Client: The target is a DUF3892 domain-containing protein from Paenibacillus xerothermodurans, possibly just one domain of it, and the binder is a nanobody.

Target sequence: MGPHTVNPNKAIIRAVHYDNGAIGAVQFQNGAVADIAHAIGMAEAGMIEDVNTGRNREGQKTLRSYPDGDPSNNLSNLPRF

Starting design: QVQLVESGGGLVQTGGSLRLSCAASGRPLSDFSMGWFRQAPGKEREFVSSITWNGDMTFYANSVKGRFTISRDNAKNTVYLQMNSLKAEDTAVYYCAAIDNPNVLSSDASKYDYWGQGTQVTVSS

How does this design sit?

Consultant: All structures and binding outcomes here are computed predictions, with no assay behind them. Numbering runs sequentially along each chain, without an antibody scheme.

The binder's CDR3 loop lies along a target strand. Binder N103 makes a backbone hydrogen bond with target V33, while binder L105 pairs its backbone with target V33 and D35 and rests against A34 and H38. Target D35 also takes a hydrogen bond from binder S106 and a salt bridge from K111.

In CDR2, binder F59 covers target M47 and the helix residues H38, G41 and M42. Binder M57 lies against target F28 and N30, and binder S50 and D56 hydrogen-bond to target H38 and N30, respectively. Every change is in the binder, and each step is judged against the reference, the best design so far.

Client: V104 only grazes target V33, and L105 pairs with the strand. Would you tag V104F/L105I as better, worse or a tie?

Consultant: Better, as predicted by the modelling, so it becomes the reference. F104 lies against target V33 and D35, I105 keeps the leucine's contacts, and binder D108 now sits near the similarly charged D35. The ring plausibly helps by covering more of the strand, but the two changes cannot be credited separately.

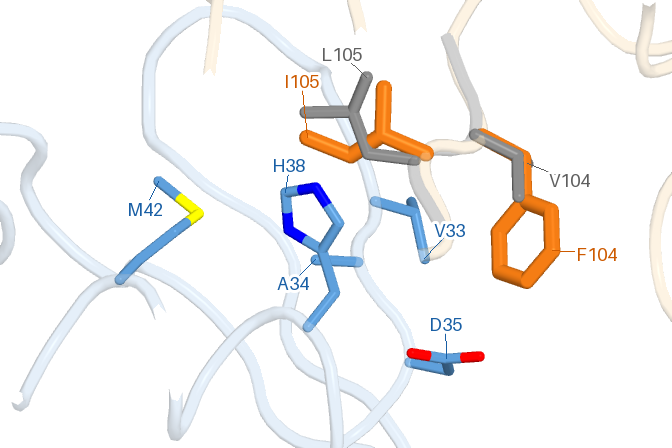
V104F/L105I beside target V33, A34, D35, H38 and M42, with old side chains gray, new ones orange and target residues blue. Dashes in these pictures mark polar contacts in a single prediction; some don't hold up in repeat predictions, and the text doesn't count them.

Client: S50 hydrogen-bonds to target H38, and D56 now just brushes target N30. Is S50R/D56E worth pursuing for binding?

Consultant: No, it is predicted to bind far worse. R50 bonds to and presses against H38, binder S107 gains hydrogen bonds there, and E56 has no stable contact. Binder I105 loses its backbone bond to target D35, so the bulky arginine may disturb the strand pairing, though either change could be responsible.

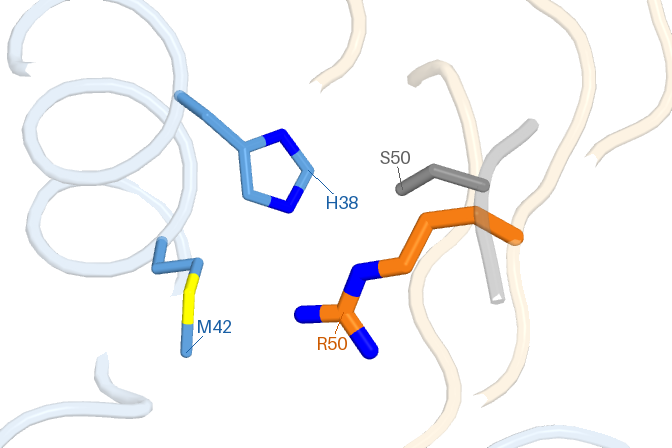
S50R beside target H38 and M42.

Client: S106 hydrogen-bonds to target D35. True or false: S106H binds less tightly than the reference.

Consultant: True, far less tightly in the prediction. No reliable bound arrangement emerges, so there are no new contacts to read. A histidine ring may be unable to reproduce the short serine's bond to the carboxylate.

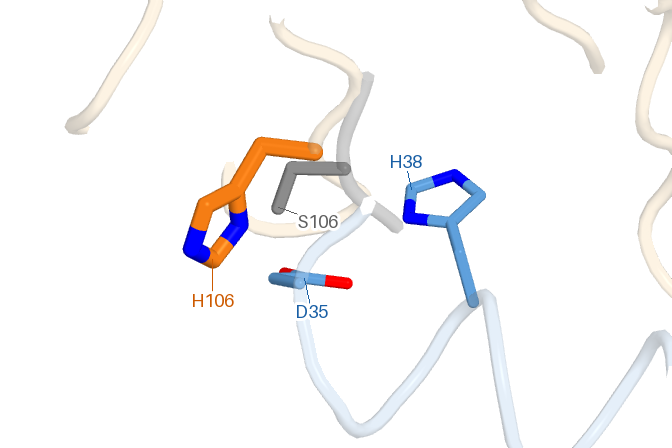
S106H beside target D35 and H38.

Client: F104 rests on target V33 and D35. How does F104M affect recognition?

Consultant: Predicted recognition suffers badly. M104 keeps the V33 contact but loses D35, while binder N103 picks up target G31. A flexible chain seems a poor substitute for a broad, flat ring over this strand.

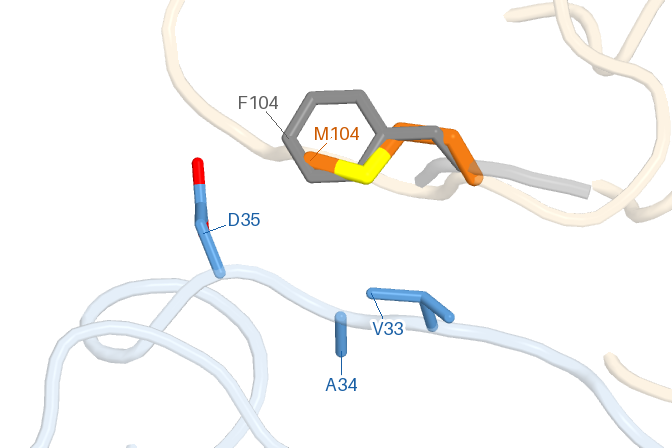
F104M beside target V33, A34 and D35.

Client: S106 bonds to target D35, and D108 holds a negative charge near it. Compared with the reference, does S106G/D108V improve binding?

Consultant: No, predicted binding declines sharply, and the binder cannot be placed with confidence. Losing the serine hydroxyl may outweigh any relief of charge repulsion, although valine could be harmful too.

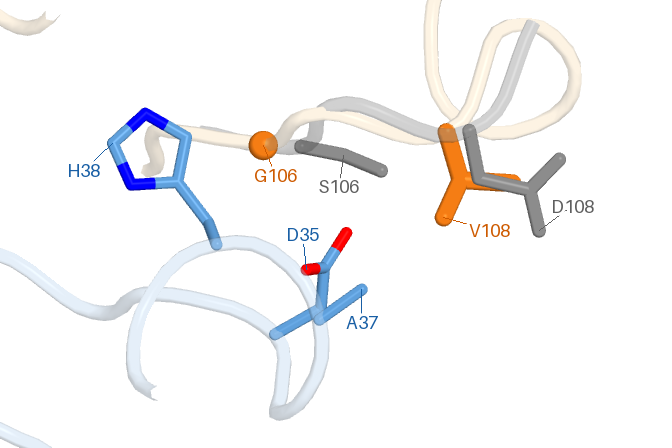
S106G/D108V beside target D35, A37 and H38.

Client: S50 bonds to target H38, and M57 lies against target F28, N30 and M42. Plainly, is S50L/M57K bad news for binding?

Consultant: Yes, modelled binding suffers greatly, with no dependable pose. Leucine cannot make the serine's hydrogen bond, and lysine brings a charge to a largely nonpolar patch. Either might account for the loss.

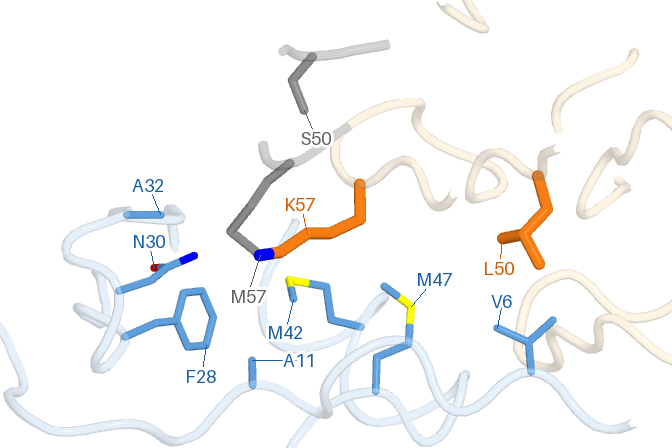
S50L/M57K beside target V6, A11, F28, N30, A32, M42 and M47.

Client: S107 sits against target H38. Is S107A better, worse or a tie?

Consultant: Worse, by prediction. A107 scarcely reaches H38, which suggests that the hydroxyl helps maintain contact with the histidine.

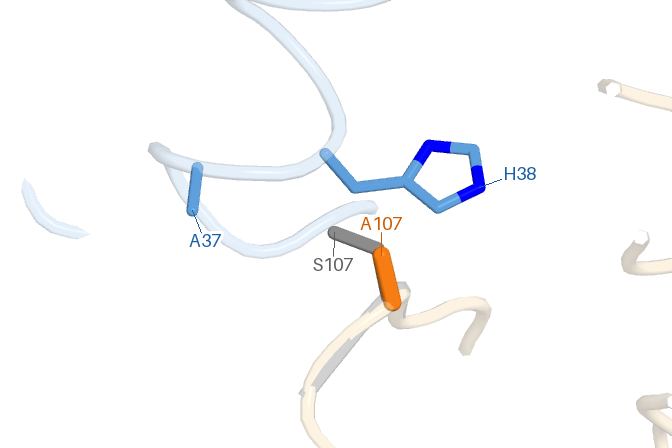
S107A beside target A37 and H38.

Client: M57 touches target F28, N30 and M42. Is M57F worth pursuing?

Consultant: No, it is expected to bind far worse. F57 keeps those neighbours and adds target A11 and A32, while binder F47 and S107 gain contacts with target H38. The contacts don't explain the loss; perhaps this patch needs methionine's pliable, nonpolar chain.

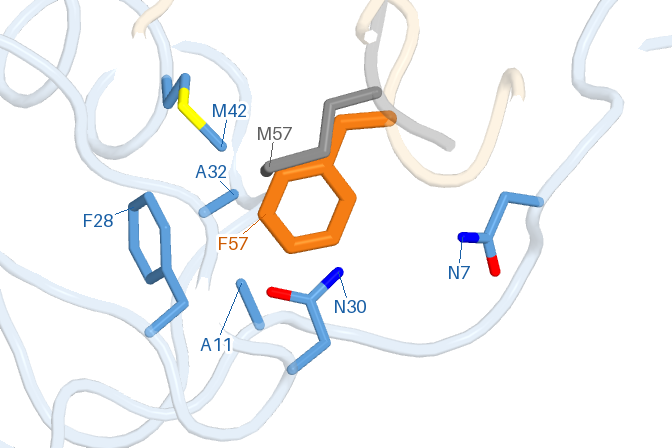
M57F beside target N7, A11, F28, N30, A32 and M42.

Client: T58 grazes target M47, and S106 bonds to target D35. True or false: T58V/S106G binds less tightly than the reference.

Consultant: True, computed binding is much weaker, and the pose is uncertain. Both variants containing S106G fare badly, which casts suspicion on the missing hydroxyl, though neither isolates it.

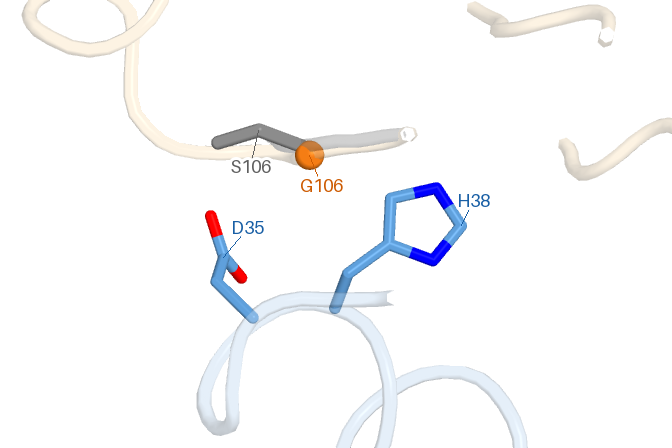
S106G beside target D35 and H38.

Client: F59 covers target H38, G41, M42 and M47. What does F59Y do to recognition?

Consultant: Predicted recognition looks essentially the same, so the reference keeps F59. Y59 preserves the packing and adds a hydrogen bond to the backbone of G41. That bond may only repay the cost of taking the hydroxyl out of water.

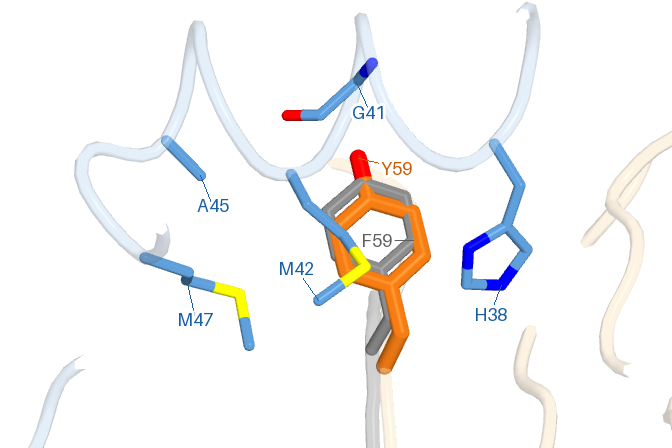
F59Y beside target H38, G41, M42, A45 and M47.

Client: F104 lies over target V33 and D35, and S106 bonds to D35. Does F104Y/S106K improve on the reference?

Consultant: No, expected binding declines steeply, and no trustworthy pose appears. Lysine might look like a natural partner for aspartate, but it is probably too long for the serine's place. The tyrosine's share of the loss is unknown.

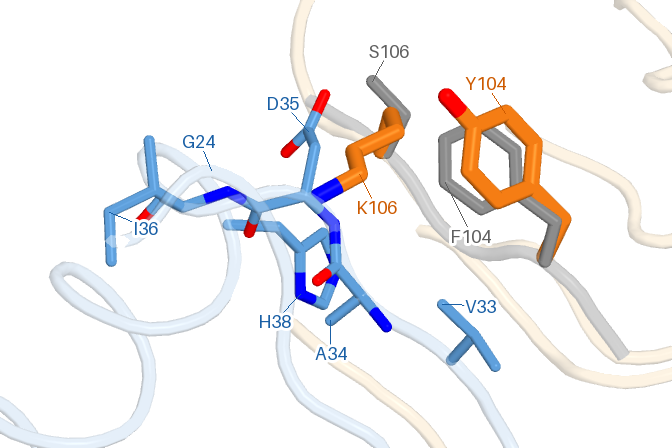
F104Y/S106K laid onto the earlier design's pose, beside target G24, V33, A34, D35, I36 and H38.

Client: D108 sits near target D35, acid beside acid. Is D108Y bad news?

Consultant: Yes, predicted binding suffers heavily, and the binder finds no convincing placement. The like charge is gone, but a large ring may not fit there.

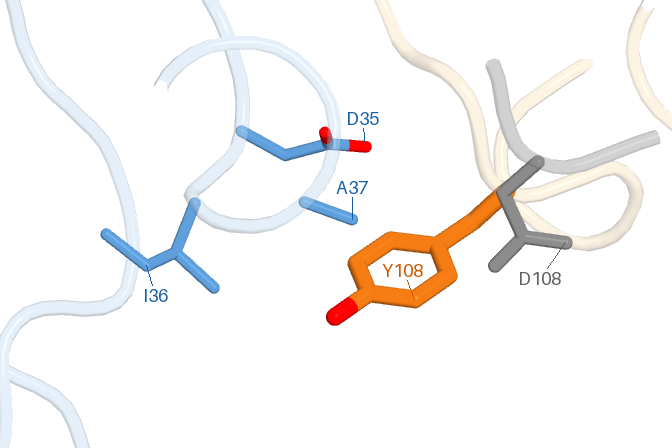
D108Y beside target D35, I36 and A37.

Client: D108T replaces the same aspartate near target D35. Better, worse or a tie?

Consultant: Better in the prediction, and D108T joins V104F/L105I in the reference. T108 makes only light contact with target D35 and A37. The likely benefit is removing repulsion with a side chain that stays small and polar.

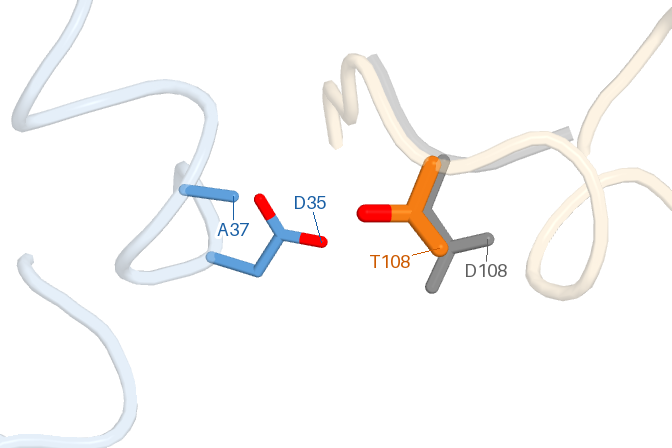
D108T beside target D35 and A37.

Client: S106 still hydrogen-bonds to target D35 in this reference. Is S106L worth pursuing?

Consultant: No, it is modelled to bind far worse, without a reliable pose. Leucine presumably puts nonpolar bulk against a carboxylate that needs a hydrogen-bond donor.

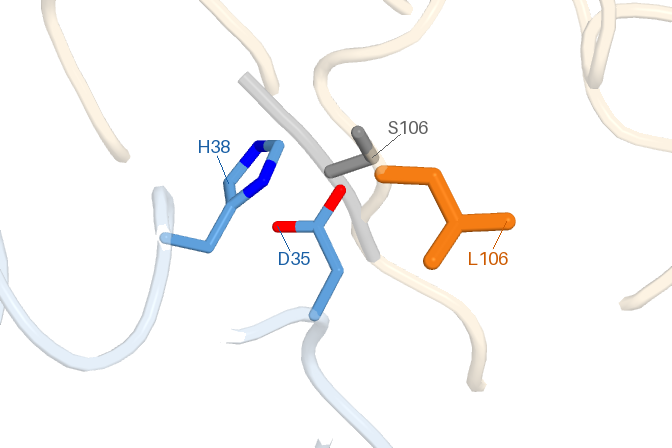
S106L beside target D35 and H38.

Client: F104 contacts target V33 and D35. True or false: F104R binds less tightly than the reference.

Consultant: True, and the predicted drop is large. Arginine could in principle pair with D35, yet no credible complex emerges. As with methionine, a long flexible chain apparently fails to replace the ring's packing.

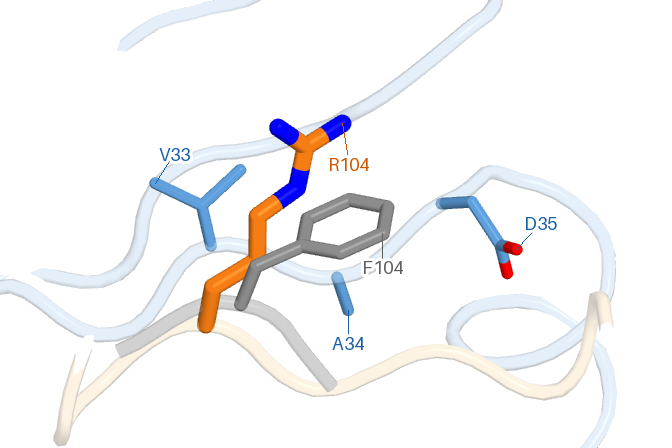
F104R beside target V33, A34 and D35.

Client: S106Y replaces the serine that bonds to target D35. What happens to recognition?

Consultant: Computed recognition suffers severely, and the pose is unresolved. Tyrosine has a hydroxyl, but carries it far from the backbone. Taken together, the variants at 106 suggest that both the hydroxyl and its short reach matter.

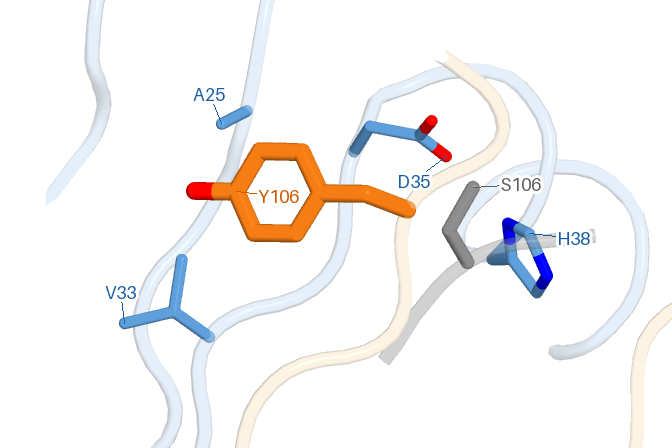
S106Y beside target A25, V33, D35 and H38.

Client: T52 only skims target A32. Compared with the reference, does T52L improve binding?

Consultant: Yes, predicted binding improves, and T52L is carried forward. L52 settles against A32, and binder T108 gains a hydrogen bond to target D35. The longer nonpolar side chain probably closes a gap over the alanine, and may help seat CDR3 as well.

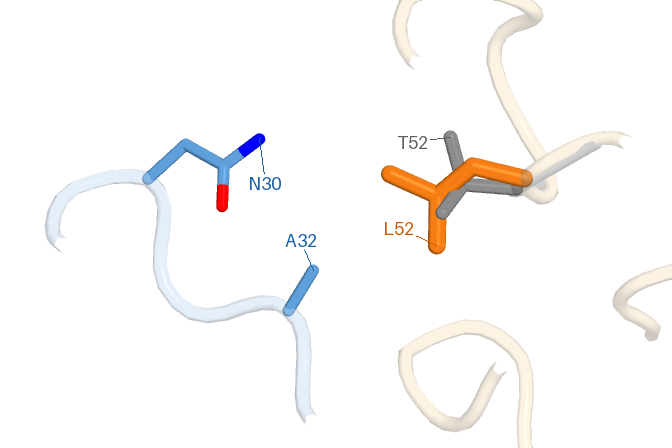
T52L beside target N30 and A32.

Client: Which design is best overall?

Consultant: The one carrying T52L/V104F/L105I/D108T. It is predicted to bind far better than the starting design, and its interface is modelled with confidence.

Final design: QVQLVESGGGLVQTGGSLRLSCAASGRPLSDFSMGWFRQAPGKEREFVSSILWNGDMTFYANSVKGRFTISRDNAKNTVYLQMNSLKAEDTAVYYCAAIDNPNFISSTASKYDYWGQGTQVTVSS

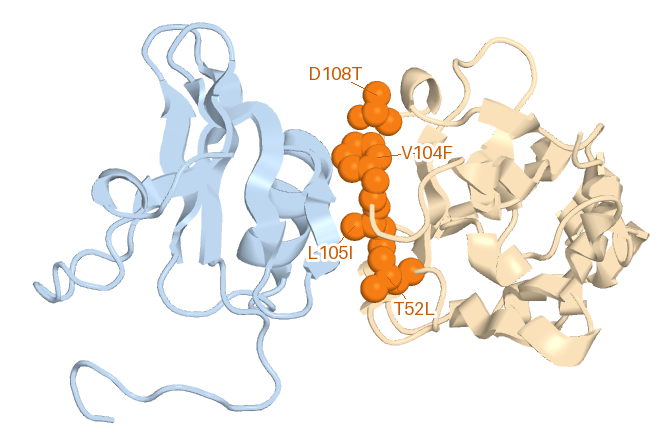
The whole final complex, with the target pale blue, the binder pale orange and the side chains that differ from the start as orange spheres.

Client: What does this target want from a binder?

Consultant: The predictions favor a CDR3 whose backbone, at N103 and I105, pairs with the target strand at V33 and D35. Around target D35, they favor a serine at binder 106, the salt bridge from binder K111, and a small, neutral, polar residue such as threonine at 108.

For packing, they favor phenylalanine at binder 104 over the strand, leucine at 52 against target A32, and methionine at 57 against target F28 and M42. Binder 59 can be phenylalanine or tyrosine on the helix. Target H38 is best served by keeping the binder's serines at 107 and 50, though the evidence for 50 comes only from paired changes.

They argue against replacing S106, against long flexible chains at 104, phenylalanine at 57, and an acid or a large ring at 108. Extra contacts alone are a poor guide: the designs predicted to bind better keep the strand pairing and the polar bonds to target D35 while adding snug packing or easing charge repulsion.